# Changing a minibinder against YbeY

Our target was endoribonuclease YbeY, from Gammaproteobacteria.

Target sequence: MLDLQIESASTSIPAKTDIERFIVAALAAVDHPSDTELTIRIVDKTESAQLNKQYRQKDKATNVLSFPSTIPKEMNIQFLGDLVICAPILEAEAVEQGKTLSAHWAHICVHGCLHLLGYDHTEDNEAEIMEAIETRVLVAMGFSPPYTPA

Starting minibinder: MTPMADIRFRASLKYFEKEVEKLKSGNISDEEFGTALFRAVGLAKLMAEIVKGEIELKARKEAAQ

A model of the two together, with the target as the first chain:
């Protein structure tokens, strides 16, 4: 279940049902329960930069930030946490990379969801595993592989 | 409150409200009531810890003059 919070002036944000499809596909790819909940907050550059500075000590906006749930496991609440996605950054990246906006949203949603599930890019073998899952999920949804040159 | 603490507080509050609604319904088993109460107490404690951390952070910034 997706809690979608739109706090951006962007007019190009995908429908909630499309974002839900991206998340469900990511969860299914790693055999995680489909009734798992998360929040996606869609923001503009100012809020993204404030959060990135506080969370990662980088004084700039970024495409996605992942905030894993801090709810204790003994509560047995199926909540992954929050994704904060900067719509203007995604729009600029899609143009720069020659991707459709829908393909780029799908990739960033899947990418952020995998981070909430504990996947990481910090080492080469971890990056290879995560990127393989992302590629498999996006291709299964009918998108081009996200890491190949256009 | 800082933006990160606000995100975590609002998430906890959302689930706290859901458990309170179950308690108010009056149409659940004793086991379901106990589970909802356990969760509501734990979520309220988490929210209180988030707010306490923010108050302490502000006090330290003011003391570091």

Every structure and binding outcome here came from computer prediction, and none was measured in the laboratory.

## 1. N27->D and L43->F

We begin with two changes to the starting binder, N27->D and L43->F, which together were predicted to impair binding. N27, in a loop, had no lasting contact, while L43, on the second helix, rested against the target's I71 and I77. The variant could not be placed reliably. Perhaps a rigid ring fitted poorly there, but neither change was tested alone.

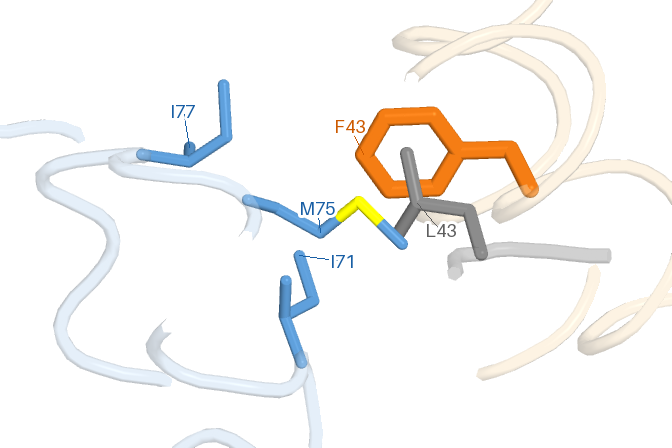
L43->F near the target's I71, M75 and I77, with the old side chain gray, the new one orange and target residues blue. Each close-up shows one of several predicted models, with close polar atoms joined by dashes; the description keeps to bonds found in a majority of the models.

## 2. S12->Y

With S12->Y, on the first helix, predicted binding was weaker. Serine had only grazed the target's I71, whereas tyrosine lay against I71 and F79 and hydrogen-bonded to T70. Farther away, however, the binder's T2 and M4 lost their hydrogen bonds to the target's Q54. That may have offset the local gain, and the starting binder remained the parent.

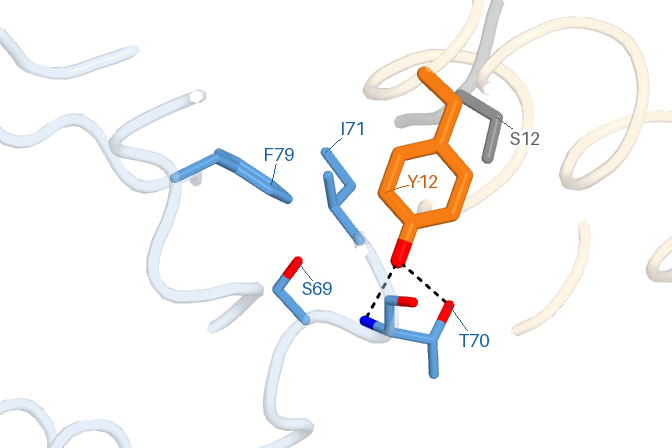
S12->Y beside the target's T70, I71 and F79.

## 3. R39->Q

Computed binding went down sharply with R39->Q. From the second helix, arginine had hydrogen-bonded to the target backbone at M75 and N76 while leaning on M75 and I77. Glutamine can also donate hydrogen bonds, but it is shorter and uncharged. In this parent it yielded no dependable pose, so we could not tell which difference mattered.

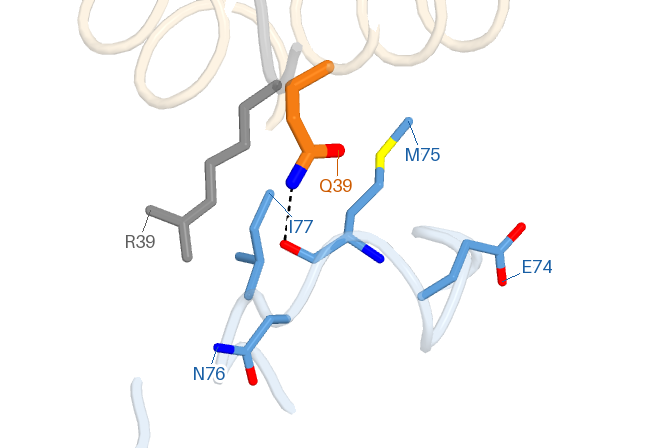
R39->Q with the target's M75, N76 and I77.

## 4. F38->L and L43->R

Pairing F38->L with L43->R was predicted to be damaging, and left the binder's placement uncertain. F38, on the second helix, had covered the target's E74 and M75, and leucine offered less surface. Arginine at 43 brought a charge to a position facing the target's nonpolar I71 and I77. Either could have been responsible.

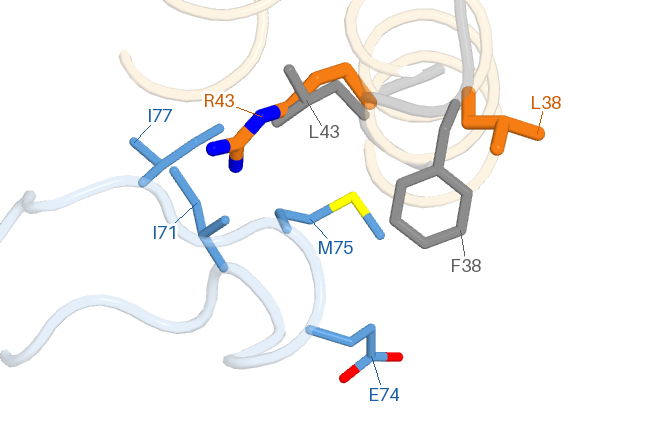
L43->R and F38->L, overlaid on the parent's pose, near the target's I71, E74, M75 and I77.

## 5. R10->E and R39->H

Predicted affinity fell steeply for R10->E with R39->H. The binder's R10, on the first helix, had sat near the target's R41, so reversing its charge could in principle have relieved repulsion. Histidine at 39, though, may not have reached the target backbone at M75 and N76. Without a reliable complex, we could not separate the effects.

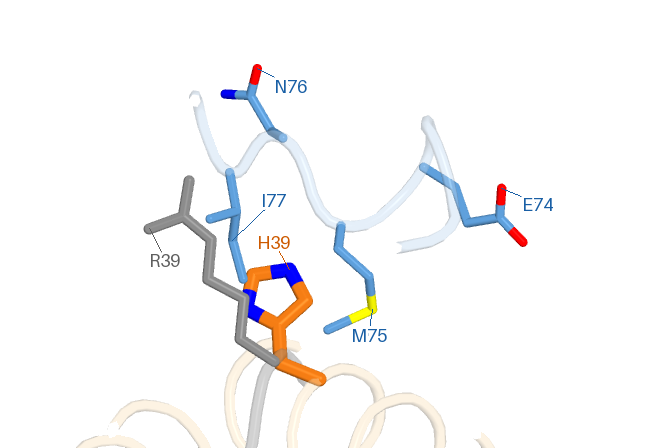
R39->H facing the target's M75, N76 and I77.

## 6. Y15->S, R39->Q and L46->P

The combination of Y15->S, R39->Q and L46->P gave much weaker predicted binding and no trustworthy pose. Y15, on the first helix, had hydrogen-bonded to the target's E37 and nestled among I71, I77 and F79, a space serine could hardly fill. Proline replaced a leucine touching the target's I71 and may have distorted the second helix. R39->Q had also already fared badly alone.

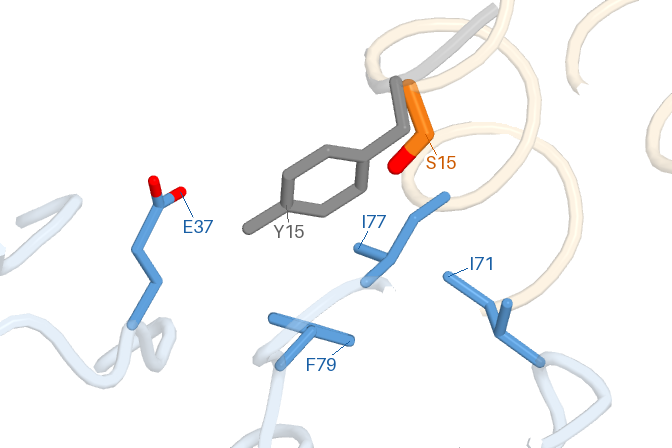
Y15->S, overlaid on the parent's pose, among the target's E37, I71, I77 and F79.

## 7. G26->K

G26->K was predicted to be tolerated, leaving binding about the same. Neither glycine nor lysine at this loop position engaged the target consistently, which probably explained the indifference. The parent was kept.

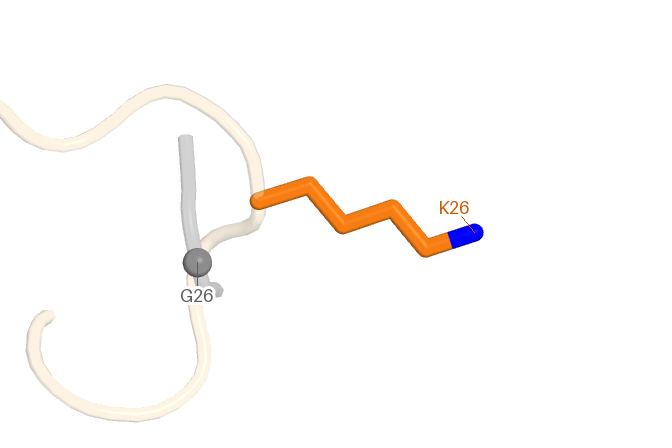
G26->K, with no target residue near enough to draw.

## 8. Y15->M and L43->F

When Y15->M accompanied L43->F, computed binding went down. Methionine kept a sizeable nonpolar side chain but lacked the hydroxyl for bonding to the target's E37. The pose was uncertain, and since L43->F had appeared in the first design too, we could not pin the loss on methionine.

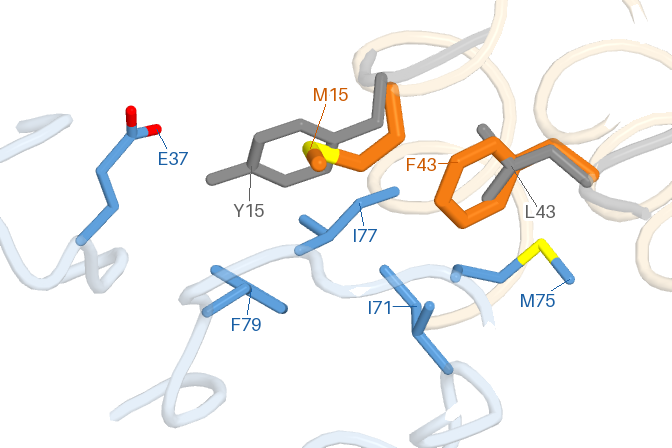
Y15->M and L43->F, overlaid on the parent's pose, with the target's E37, I71, I77 and F79.

## 9. L46->Y

On its own, L46->Y was predicted to impair binding severely. Leucine had made a nonpolar contact with the target's I71, and with tyrosine no convincing arrangement emerged. The likely lesson was that this spot had little room for a long, rigid aromatic side chain.

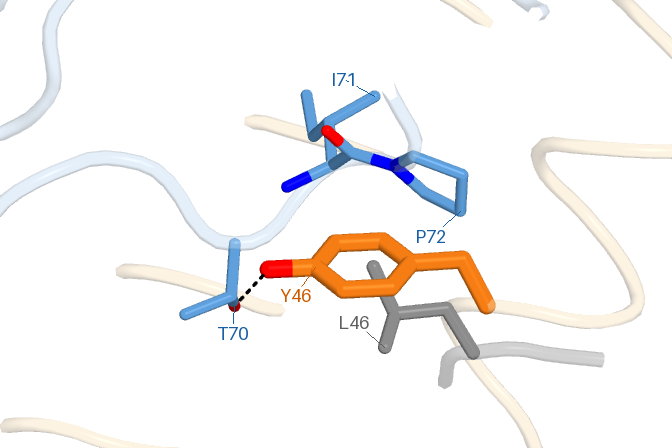
L46->Y next to the target's T70, I71 and P72.

## 10. T2->L

T2->L left predicted affinity essentially unchanged. Near the binder's N terminus, threonine had hydrogen-bonded to the target's Q54, while leucine found no stable partner. The binder's M4 also let go of Q54, and its D6 gained a hydrogen bond to the target's Y55. This end seemed able to trade contacts, and the change was not retained.

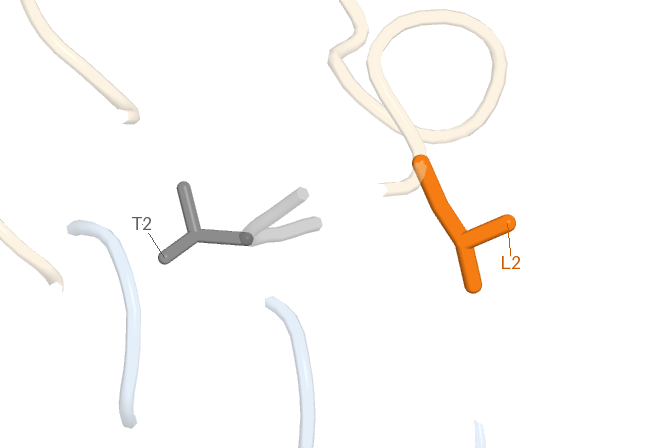
T2->L, with the parent overlaid on the new pose and no target residue within drawing distance.

## 11. Y15->Q and L43->F

Predicted binding was far weaker with Y15->Q and L43->F, and the pose was unresolved. The eighth design had differed only in carrying methionine at 15, and had lost less. This suggested that the target's I71, I77 and F79 preferred a nonpolar neighbor to a polar amide.

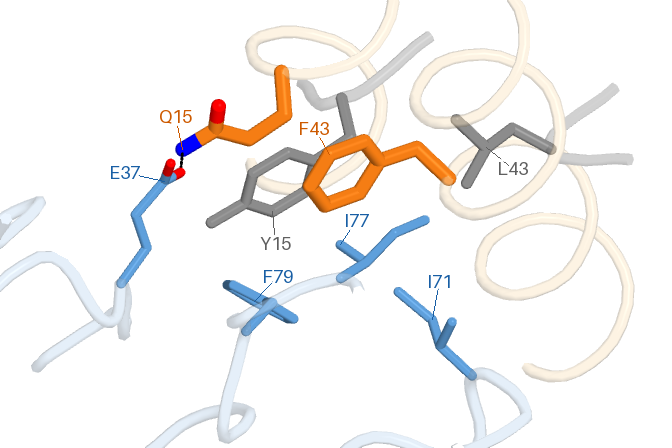
Y15->Q and L43->F around the target's E37, I71, I77 and F79.

## 12. A5->I, L43->F and L46->F

Next came A5->I, L43->F and L46->F, and predicted affinity fell. A5, early in the first helix, had merely brushed the target's Q54, while both leucines had touched its I71. Two rings may have crowded that residue, although no dependable pose was available to show it.

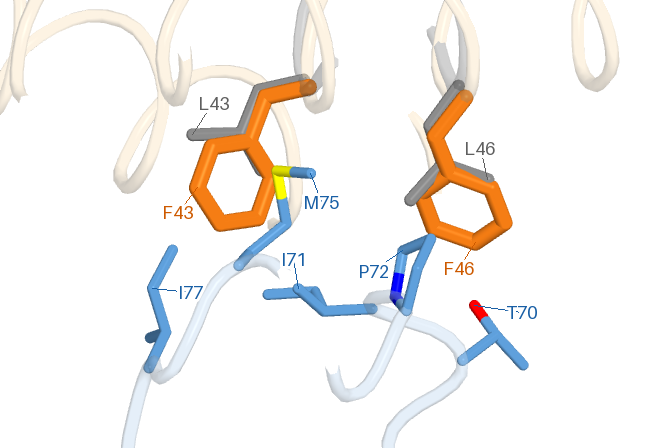
L46->F and L43->F, overlaid on the parent's pose, by the target's I71, P72, M75 and I77.

## 13. A11->N, Y15->N and F38->I

Together, A11->N, Y15->N and F38->I were predicted to be very damaging, with no clear placement on the target. A11 and Y15 had both lain against the target's F79, and both became polar. Isoleucine also removed the ring that had met the target's E74 and M75. Poorer nonpolar packing was a plausible shared cause.

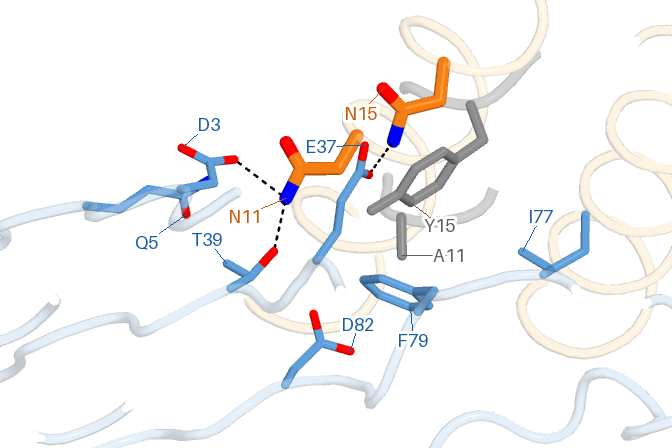
Y15->N and A11->N near the target's E37, I77 and F79.

## 14. M4->S and R39->W

Computed binding dropped a long way with M4->S and R39->W. M4, at the start of the first helix, had reached the target's Q54, Y55 and F67, a span too great for serine. Tryptophan put a bulky ring where arginine had bonded to the target backbone. The complex was too uncertain for us to apportion the loss.

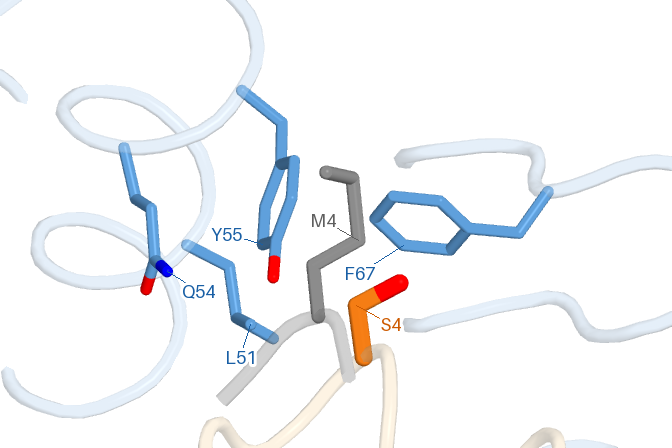
M4->S beside the target's Q54, Y55 and F67.

## 15. I7->G

The single change I7->G made predicted binding much weaker and left no credible pose. Isoleucine had fitted against the target's L51, F67 and D82. Glycine removed that side chain and tends to loosen helices, so both packing and the first helix may have suffered.

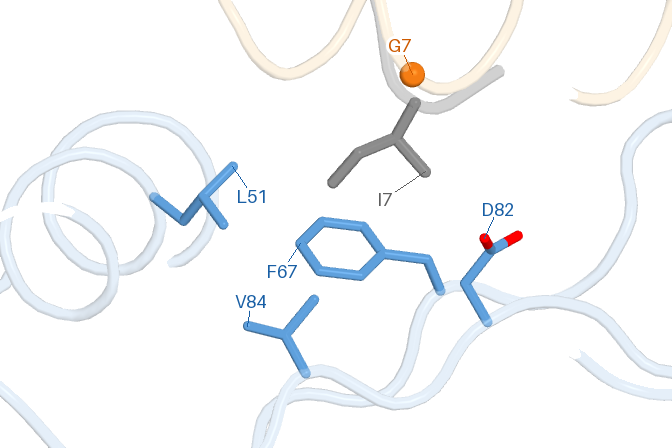
I7->G, overlaid on the parent's pose, with the target's L51, F67 and D82.

## 16. E19->N

E19->N was predicted to improve binding. Neither residue at this first-helix position held a contact with the target, but the binder's K14 gained a salt bridge to the target's E37. Removing a nearby negative charge may have freed that lysine, though the contacts did not establish this. This design became the parent.

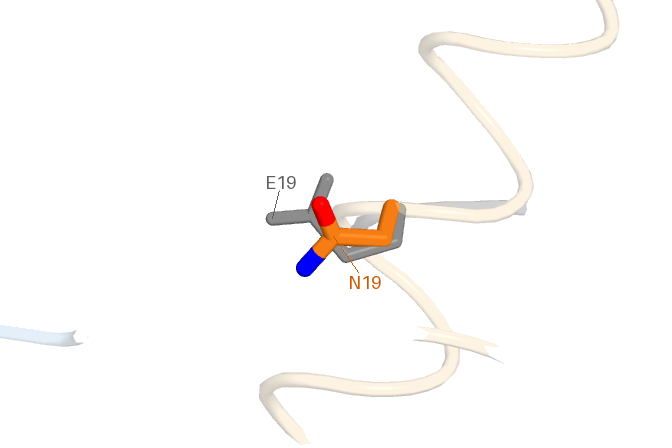
E19->N, with no target residue close enough to show.

## 17. Y15->M, N27->D and R39->Q

With Y15->M, N27->D and R39->Q added to that parent, predicted affinity rose. M15 gave up tyrosine's hydrogen bond but still lay against the target's E37 and F79. Q39 kept the bonds to the target backbone at M75 and N76, and D27 stayed out of contact. The binder's N terminus left the target's Q54, with P3 now meeting the target's E47 and Q50, and M4 its L51.

Notice that each change had appeared in a weaker design before. Their effects apparently depended on the surrounding sequence, and none could take sole credit. All three were carried forward.

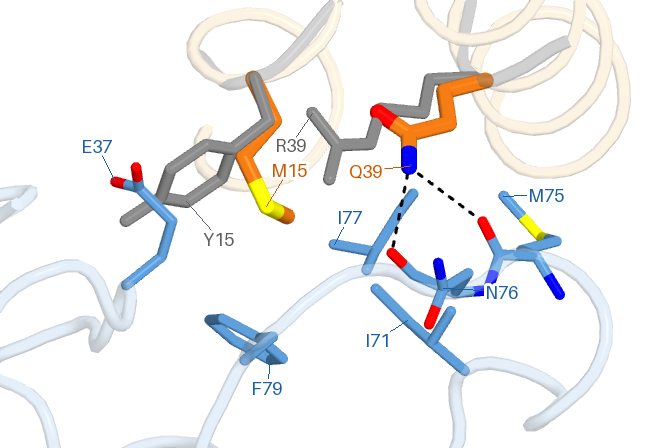
Y15->M and R39->Q, with the parent overlaid on the new pose, near the target's E37, M75, N76 and F79.

## 18. I7->D, R10->Q and F38->A

I7->D, R10->Q and F38->A sent computed binding far down, and the pose shifted. In this parent, I7 had pressed against the target's R41 and D82, whereas aspartate only skimmed Q5 and R41. Q10 lost arginine's salt bridge to the target's E7, and A38 no longer reached the target's M75. These losses probably added up, and the parent stayed.

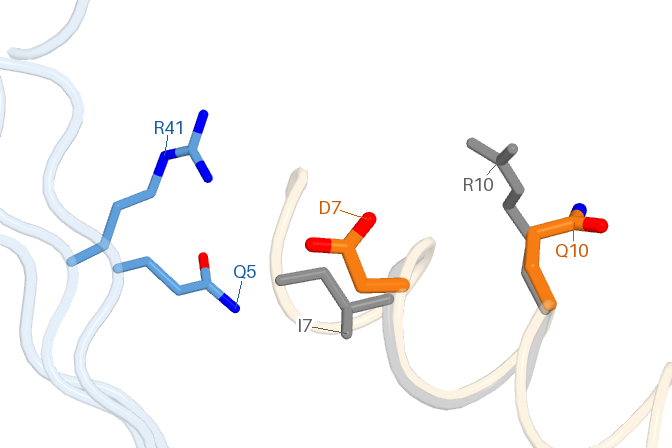
I7->D and R10->Q, with the parent overlaid on the new pose, by the target's Q5 and R41.

## 19. S12->Y and F33->Y

Predicted binding was stronger with S12->Y and F33->Y. Y12 settled against the target's I71 and F79, where serine had made no lasting contact, and the binder's R8 gained hydrogen bonds to the target backbone at F67 and P68. Position 33, on the second helix, remained out of contact.

Why had S12->Y fared differently in the second design? Possibly this parent, having already left the target's Q54, had less to lose, but F33->Y could also have contributed. Both changes were kept.

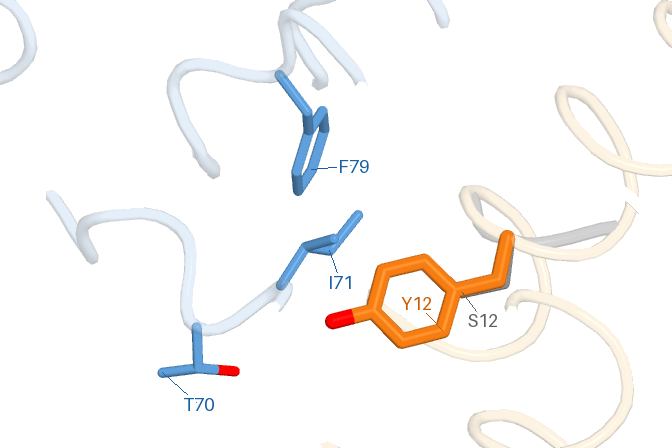
S12->Y alongside the target's T70, I71 and F79.

## What the predictions favored

That last design was the best overall, with a confidently modelled interface and far stronger predicted binding than the start. It carried S12->Y, Y15->M, E19->N, N27->D, F33->Y and R39->Q.

Final minibinder: MTPMADIRFRAYLKMFEKNVEKLKSGDISDEEYGTALFQAVGLAKLMAEIVKGEIELKARKEAAQ

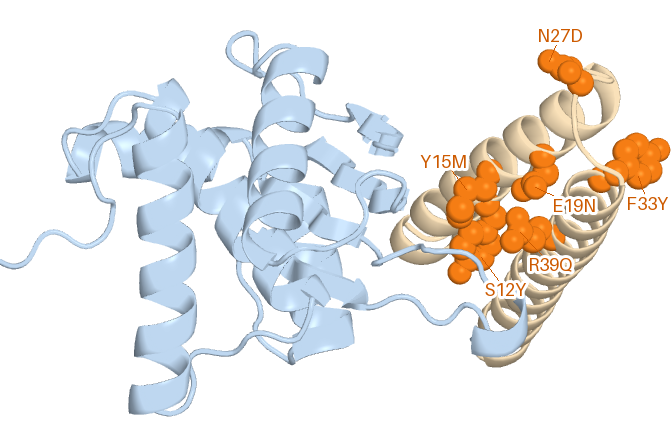
The final complex, with the target pale blue, the binder pale orange and side chains differing from the start as orange spheres.

So what did this target want? The predictions favored nonpolar cover for its I71, M75, I77 and F79, supplied by the binder's Y12, M15, F38, L43 and L46. At the binder's N-terminal end, they favored keeping M4 against the target's L51, Y55 and F67, and a branched, nonpolar I7 beside its R41 and D82.

Polar contacts completed the modelled interface. Position 39 suited a flexible hydrogen-bond donor for the target backbone at M75 and N76, either arginine or, in the later context, glutamine. The binder's D6, R8, R10, K14 and K18 formed salt bridges with the target's R41, D82, E7, D3 and E37, respectively.

The clearest things to avoid were glycine at 7 and tyrosine at 46. With less certainty, because the changes came in groups, the predictions also disfavored polar replacements at 15, smaller residues at 4 and 38, rings at 39, and a ring or charge at 43.